The surface this binder covered on its target, an MmcQ/YjbR family DNA-binding protein from Euryhalocaulis, combined a patch of beta strands, loops bearing aromatic side chains, and helical segments with basic residues. All structures and binding changes here were computed, not measured in the lab.

Target: MTLDEFNAACGALQATDLTHPFGPETFIWKVGGKMFAGGSQPAGQGFAKVSFKVPDDTFEILTQEDGVIPAPYMARAKWIQVATADGMANDAIADYLAFSHKTYAAKLTRAKRAELGLD

Starting binder: MSEEIRKERRAVESIREVLFGNPPPRTYEDTIRKFYRYVESLIRDVAERLKNGDEDLEELARRLRRLLEQRDVLKDILEDAEEDD

Predicted complex (target, then binder):
């Protein structure tokens, strides 16, 4: 998945915001102020390393695959990182991004979800 | 000033490698907690400079905003790690 494809997939989800707290090459996507995905493009590469939350049983299966590792900072929370260009198909990444987004949107207060049109 | 900025830049580069770079050290949670505390100390320092009016107010405000954004992301990471414990 390219960085542009990653950003398009995250931006298509409802009530999302993009920030760059660690520099212009890093991409932190939030829903209602909650981080649900992160991405970075390694120098000289045509793909992005992308990280997001997956279901617990899915985490155990996916991290056995080449090019998918436990996310370096979020393995206990069952985040994975797609660390290579061929680590995961783009449509699978988009489905897991939607799952991660839904999981963190559910952690927002009822008032915040109503404000953002999340339901 | 110049040395303080270079230290901050190196710290941001280090945390960027942990979050998005090559495989991190085995104790990446400890690295994130150390950086979180460092960011908090920088926030306190910049806030004090704003209160005292010692430097360019607009530049201090922009730096504070960025530090607060960094802290918020690090806090989310640390909170998610504890919730799944």

At the start, the binder's first and third helices surrounded target Phe22, while binder Leu19, Tyr28, Ile32 and Ile77 met target Tyr73. Binder Phe20 lay on the strands, and the acidic end of helix 3 reached target Arg76, Tyr104 and Lys107. Each design mutated the template, meaning the best binder so far, and only improvements were carried forward.

V73I with E82D left the predicted hold on the target about as it was. In helix 3, binder Val73 had touched target Phe22, and isoleucine also reached Pro21, Ile28 and Lys30. Meanwhile, binder position 82 lost its faint contact with target Arg76, and neighboring Ala81 its backbone hydrogen bond. Gains and losses may have cancelled.

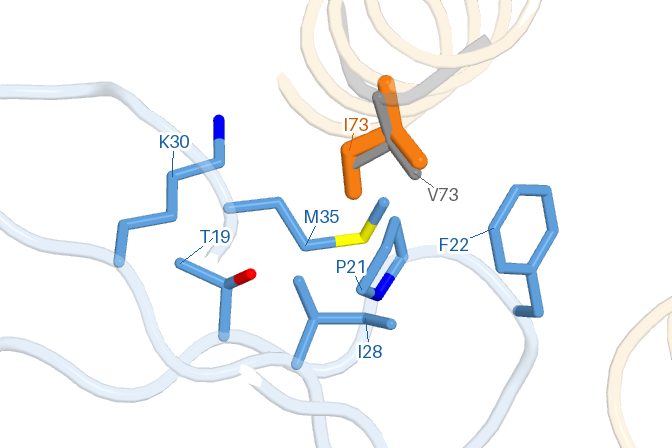
V73I near target Pro21, Phe22, Ile28 and Lys30, with the old side chain gray, the new one orange and target residues blue. Dashes in these pictures mark polar contacts in a single prediction; the text follows the consensus of the predictions, so the two can differ.

With I32A and R66Y, predicted binding went down. Binder Ile32, in helix 2, had rested against target Tyr73, whereas Arg66, in helix 3, only grazed target Pro21. The mutant could not be placed reliably. Alanine may have removed useful hydrophobic bulk, but either mutation could have been responsible.

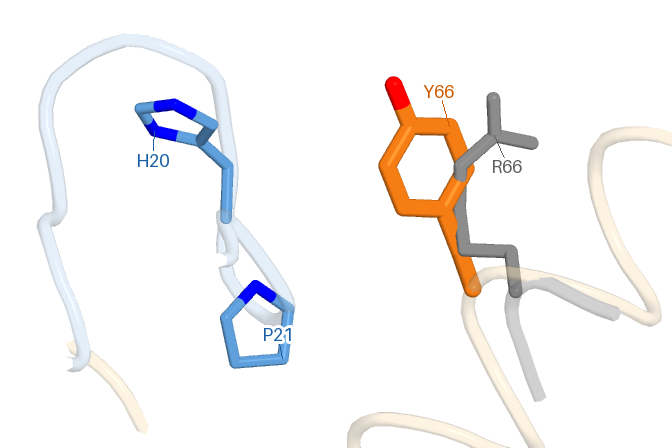
R66Y beside target His20 and Pro21.

Q70H with D76S was predicted to be severely detrimental. Both original helix 3 residues had hydrogen bonded to the target backbone, Gln70 at Pro21 and Asp76 at Met35. No dependable complex emerged. Such bonds need precise reach and direction, which a rigid histidine or a short serine may have lacked.

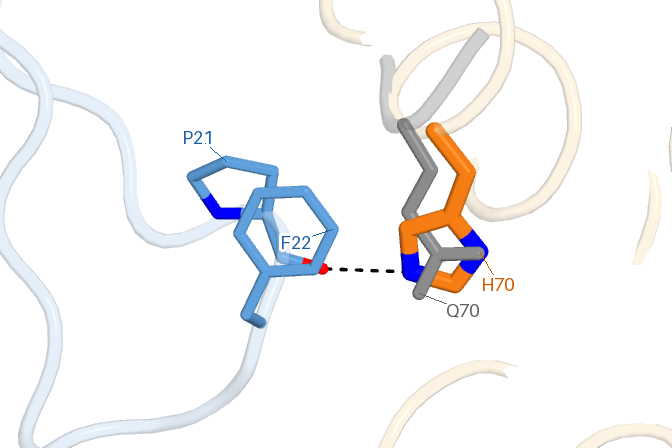
Q70H with target Pro21 and Phe22.

When the binder carried F35R and D85T, its expected affinity fell. Phe35, in helix 2, had only brushed target Phe22, as terminal Asp85 had target Arg76, so the contacts explained little, and the new binding mode was uncertain. Replacing an aromatic ring with a charge may have disturbed the binder's own core.

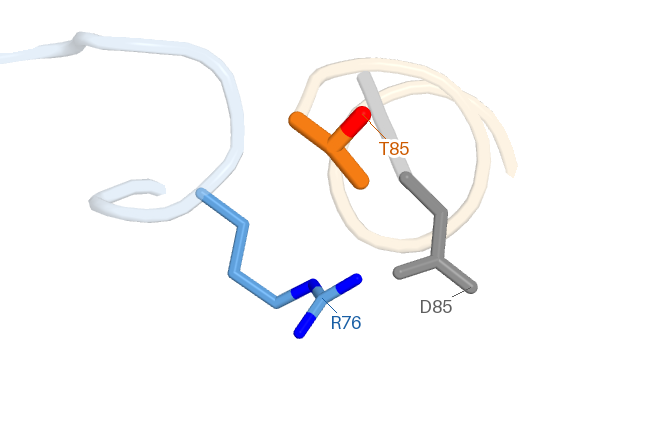
D85T and target Arg76.

F20W with D85Q tightened the predicted hold, and this design became the template. In helix 1, binder Phe20 had covered target Thr26, Ile28, Gly39 and Ser40. Tryptophan added Gly38 and Lys49, and the binder backbone at positions 19 and 20 gained hydrogen bonds to target Gln81 and Lys49. Binder position 85 still only skimmed target Arg76. A broad ring plausibly suited the flat surface left by glycines, though neither mutation was tested alone.

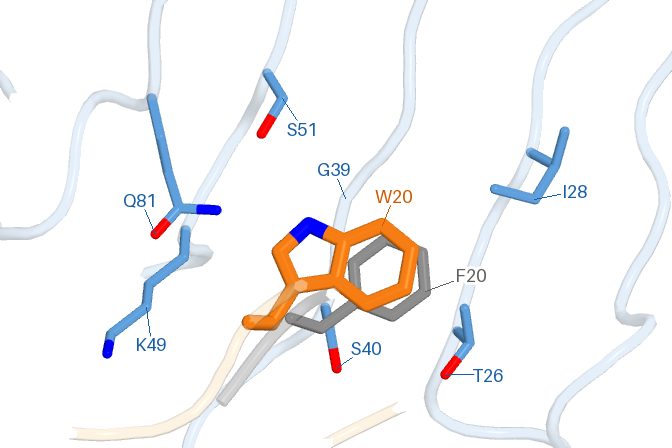
F20W among target Thr26, Ile28, Gly39, Ser40 and Lys49.

With W20F and Y28S, modelled binding stayed about level. The restored phenylalanine lost packing against target Ile28 and Lys49 but kept the backbone bond to Lys49. Binder Tyr28, in the loop, had packed and hydrogen bonded with target Tyr73, which serine hardly reached. Neither tryptophan nor tyrosine therefore looked indispensable, a reason for caution in crediting the earlier gain to tryptophan.

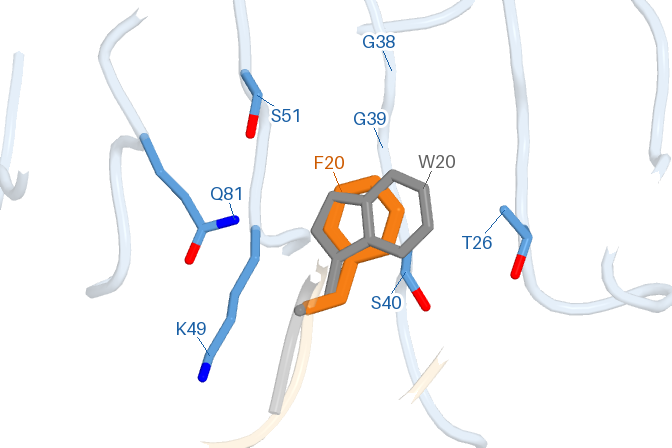
W20F with target Thr26, Gly38, Gly39, Ser40 and Lys49.

Applied to the template, E29D with Q70R was predicted to be neutral. Binder loop position 29 remained at the fringe of target Tyr73. Arginine reproduced glutamine's hydrogen bond to the target Pro21 backbone and its packing against Pro21 and Phe22, suggesting that another long, flexible donor could do the same job.

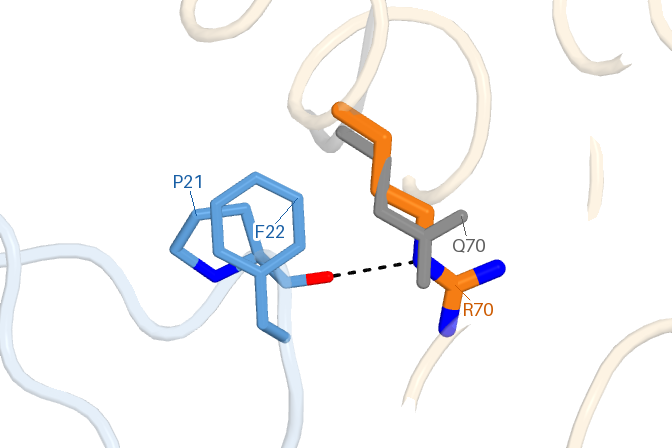
Q70R beside target Pro21 and Phe22.

Once the binder carried R16A and I32W, its computed affinity fell sharply. Arg16, in helix 1, had lain against target Phe22 and bonded to its backbone, while binder Ile32 had touched target Tyr73. No trustworthy arrangement was found. Alanine could not supply arginine's side-chain hydrogen bonds, and tryptophan may have crowded its site, but the effects were inseparable.

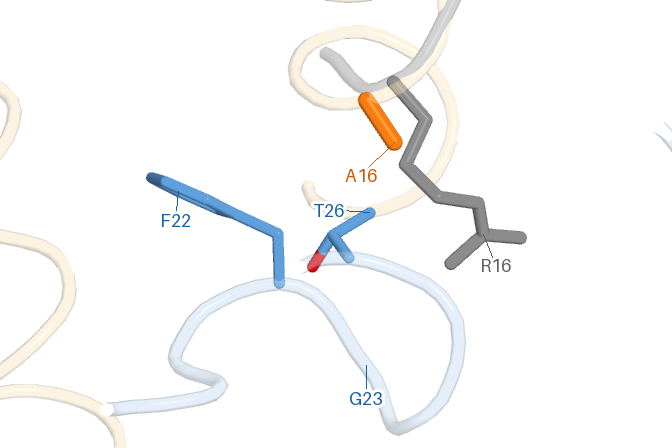
R16A near target Phe22, Gly23 and Thr26.

L19H alone left the predicted hold far looser, with no reliable placement on the target. In the template, Leu19 of helix 1 had only a backbone hydrogen bond to target Gln81, although in the starting complex it had touched target Phe22 and Tyr73. A polar ring was probably a poor match for that hydrophobic neighborhood.

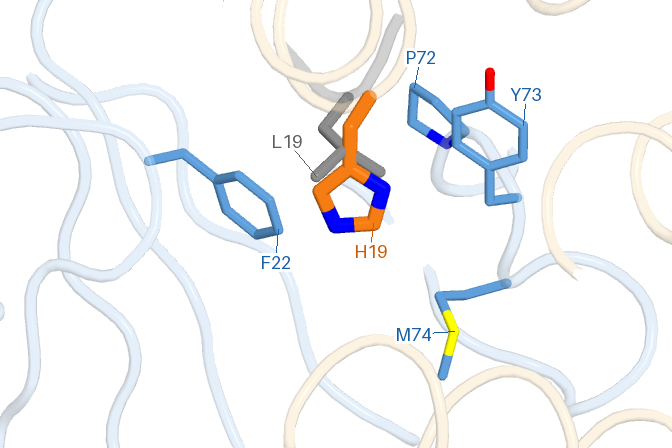
L19H among target Phe22, Pro72, Tyr73 and Met74.

With L19R and W20Q, predicted binding dropped steeply, and the complex was too uncertain to read. The pair put a charge near the target's aromatic loops and removed the binder ring covering the strands. Lost hydrophobic packing was a likely cause, though its division between the two positions was unknown.

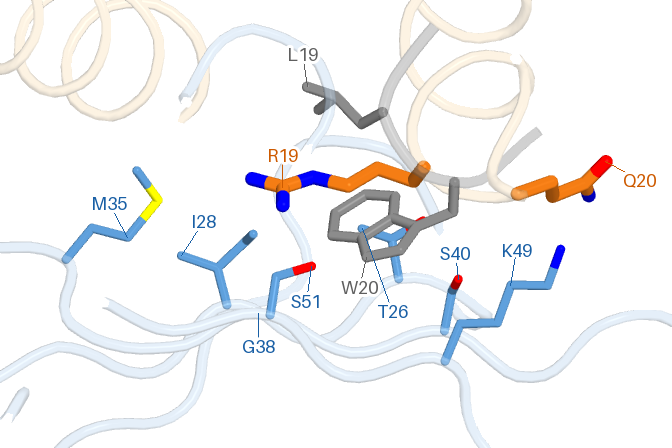
W20Q and L19R with target Thr26, Ile28, Met35, Gly38 and Lys49.

P24S was predicted to make little difference. This binder loop proline had made only glancing contact with target Pro72, and serine made no lasting contact. Apparently neither that touch nor proline's stiffness mattered much.

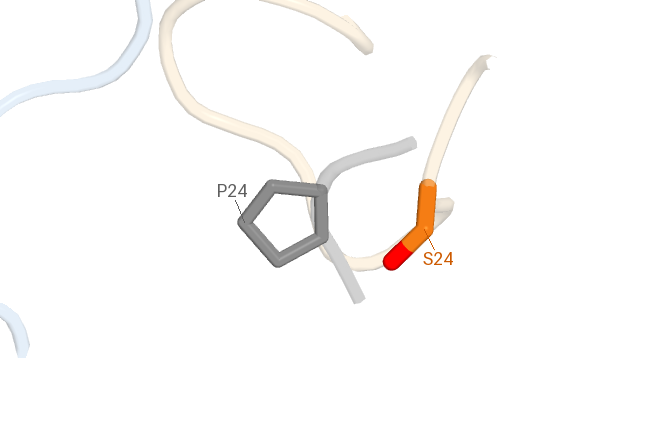
P24S, with the old binder laid onto the new pose and no target residue close enough to draw.

When the binder carried A81M, its expected affinity held steady. Ala81, late in helix 3, had scarcely reached target Arg76, and methionine found no stable partner. Extra hydrophobic length seemed to offer nothing at this charged edge.

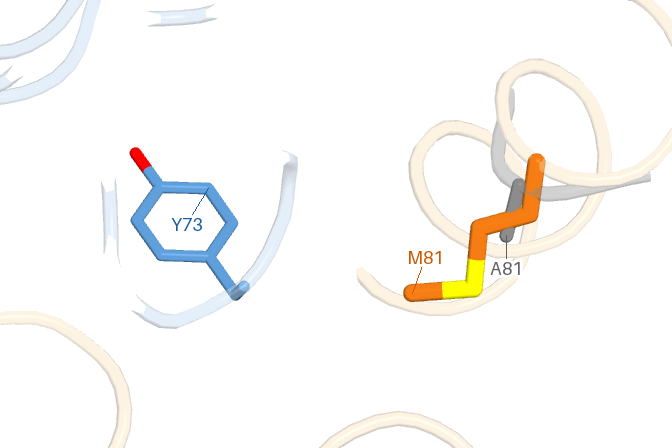
A81M and target Tyr73.

W20E loosened the modelled hold. Glutamate kept the backbone hydrogen bond to target Lys49 but lost all of tryptophan's packing across the strands. This single mutation suggested that covering the patch mattered, and that a negative charge near the lysine was no substitute.

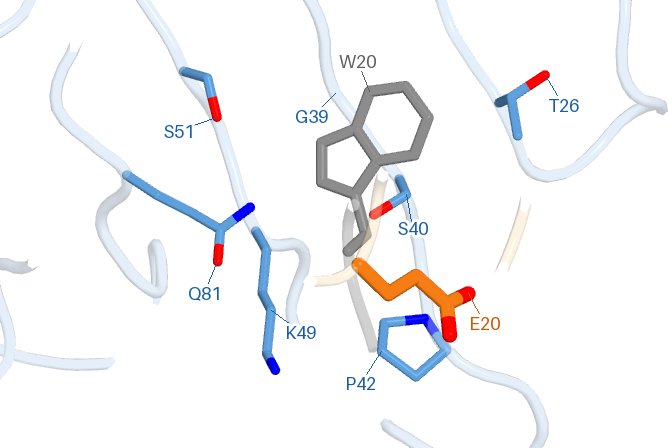
W20E near target Thr26, Gly39, Ser40 and Lys49.

With L19F, predicted binding went down. Phenylalanine kept the backbone bond to target Gln81 and gained packing against target Tyr73, but binder Leu74 lost contact with target Phe22. The larger ring may have displaced its neighbors, so hydrophobicity alone seemed insufficient here.

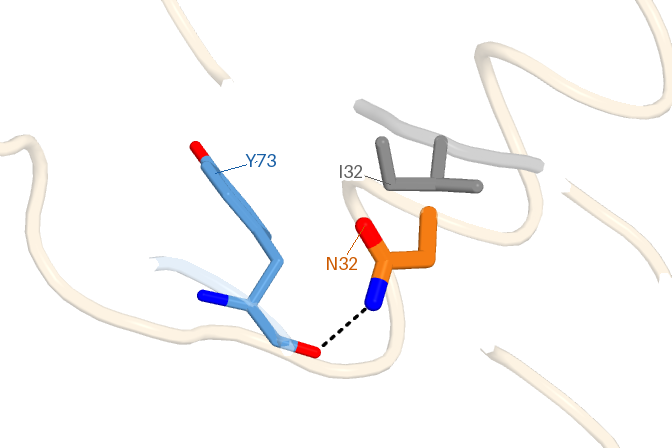
I32N beside target Tyr73.



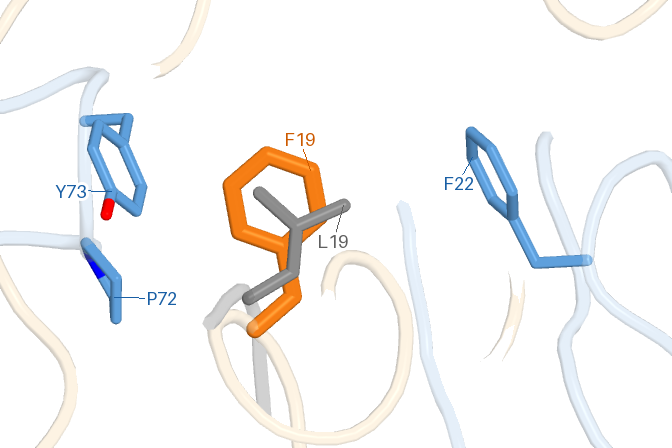
L19F with target Phe22, Pro72 and Tyr73.

I32N, tried on the same template just before L19F, was predicted to be strongly detrimental. Binder Ile32 had packed against target Tyr73, and the asparagine variant had no convincing bound arrangement. A polar amide probably disrupted that packing or the seating of helix 2, consistent with the losses in both earlier pairs that replaced Ile32.

When the binder carried N22Q and D72Q, its computed affinity fell. Loop position 22 lost a faint contact with target Lys49, while position 72 in helix 3 still grazed target Lys30. The damage may have been indirect, since binder Val73 left target Ile28 and binder Asp76 lost its bond to the target Met35 backbone.

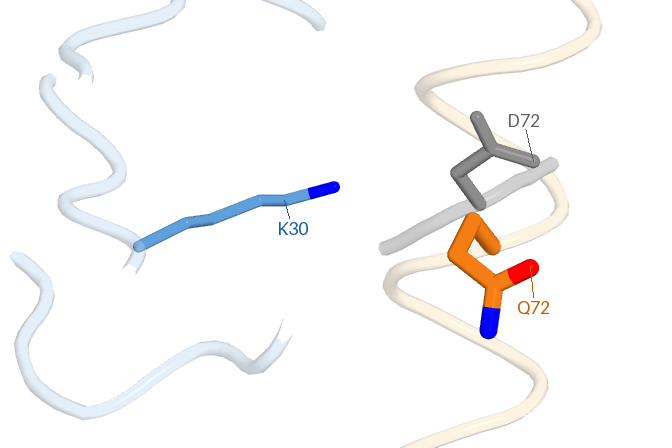
D72Q beside target Lys30.

T27Q made the predicted hold far tighter and was carried into the template. Binder Thr27, in the loop, had lacked a steady partner. Glutamine lay against target Pro72 and Tyr73 and hydrogen bonded to the Tyr73 backbone. Its extra reach probably turned an idle position into an anchor.

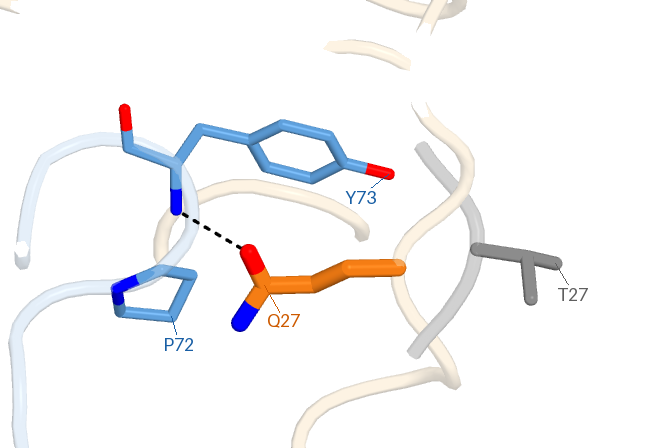
T27Q with target Pro72 and Tyr73.

With A81D and D84A, predicted binding went up, and both were kept. In helix 3, binder Asp81 formed a salt bridge with target Arg76, which alanine had hardly touched, while Ala84 preserved packing against that arginine. The negative charge may have been better placed at 81, where methionine had done nothing, though neither mutation was isolated.

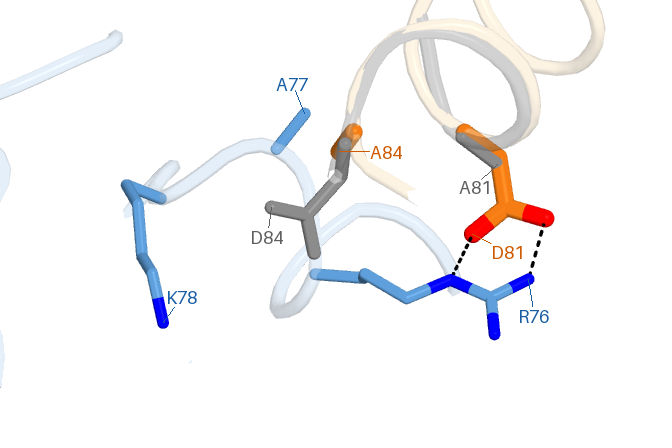
D84A and A81D near target Arg76, Ala77 and Lys78.

That design was the best overall, carrying F20W, T27Q, A81D, D84A and D85Q. It was predicted to bind far better than the starting binder, with a confidently modelled interface.

Final binder: MSEEIRKERRAVESIREVLWGNPPPRQYEDTIRKFYRYVESLIRDVAERLKNGDEDLEELARRLRRLLEQRDVLKDILEDDEEAQ

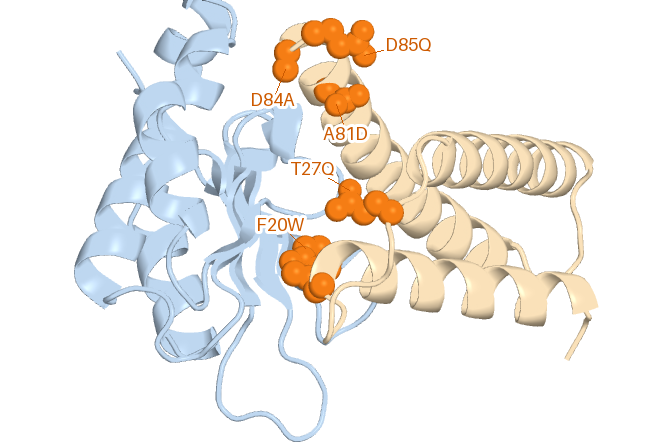
The whole final complex, with the target pale blue, the binder pale orange and side chains that differ from the start as orange spheres.

Overall, the predictions favored well-fitted aliphatic side chains around target Phe22 and Tyr73, especially binder Leu19 and Ile32, and an aromatic residue at binder position 20 over the strands. They also favored hydrogen bonds to the target backbone, most clearly from binder Gln27, and more tentatively from Arg16, Asp76 and glutamine or arginine at 70. Acidic binder residues at 80, 81 and 83 complemented target Arg76 and Lys107, while binder positions 24, 28 and 29 tolerated the replacements tried. The changes to avoid in the binder were polar side chains at 19, 20 or 32, and a bulky ring in place of Leu19.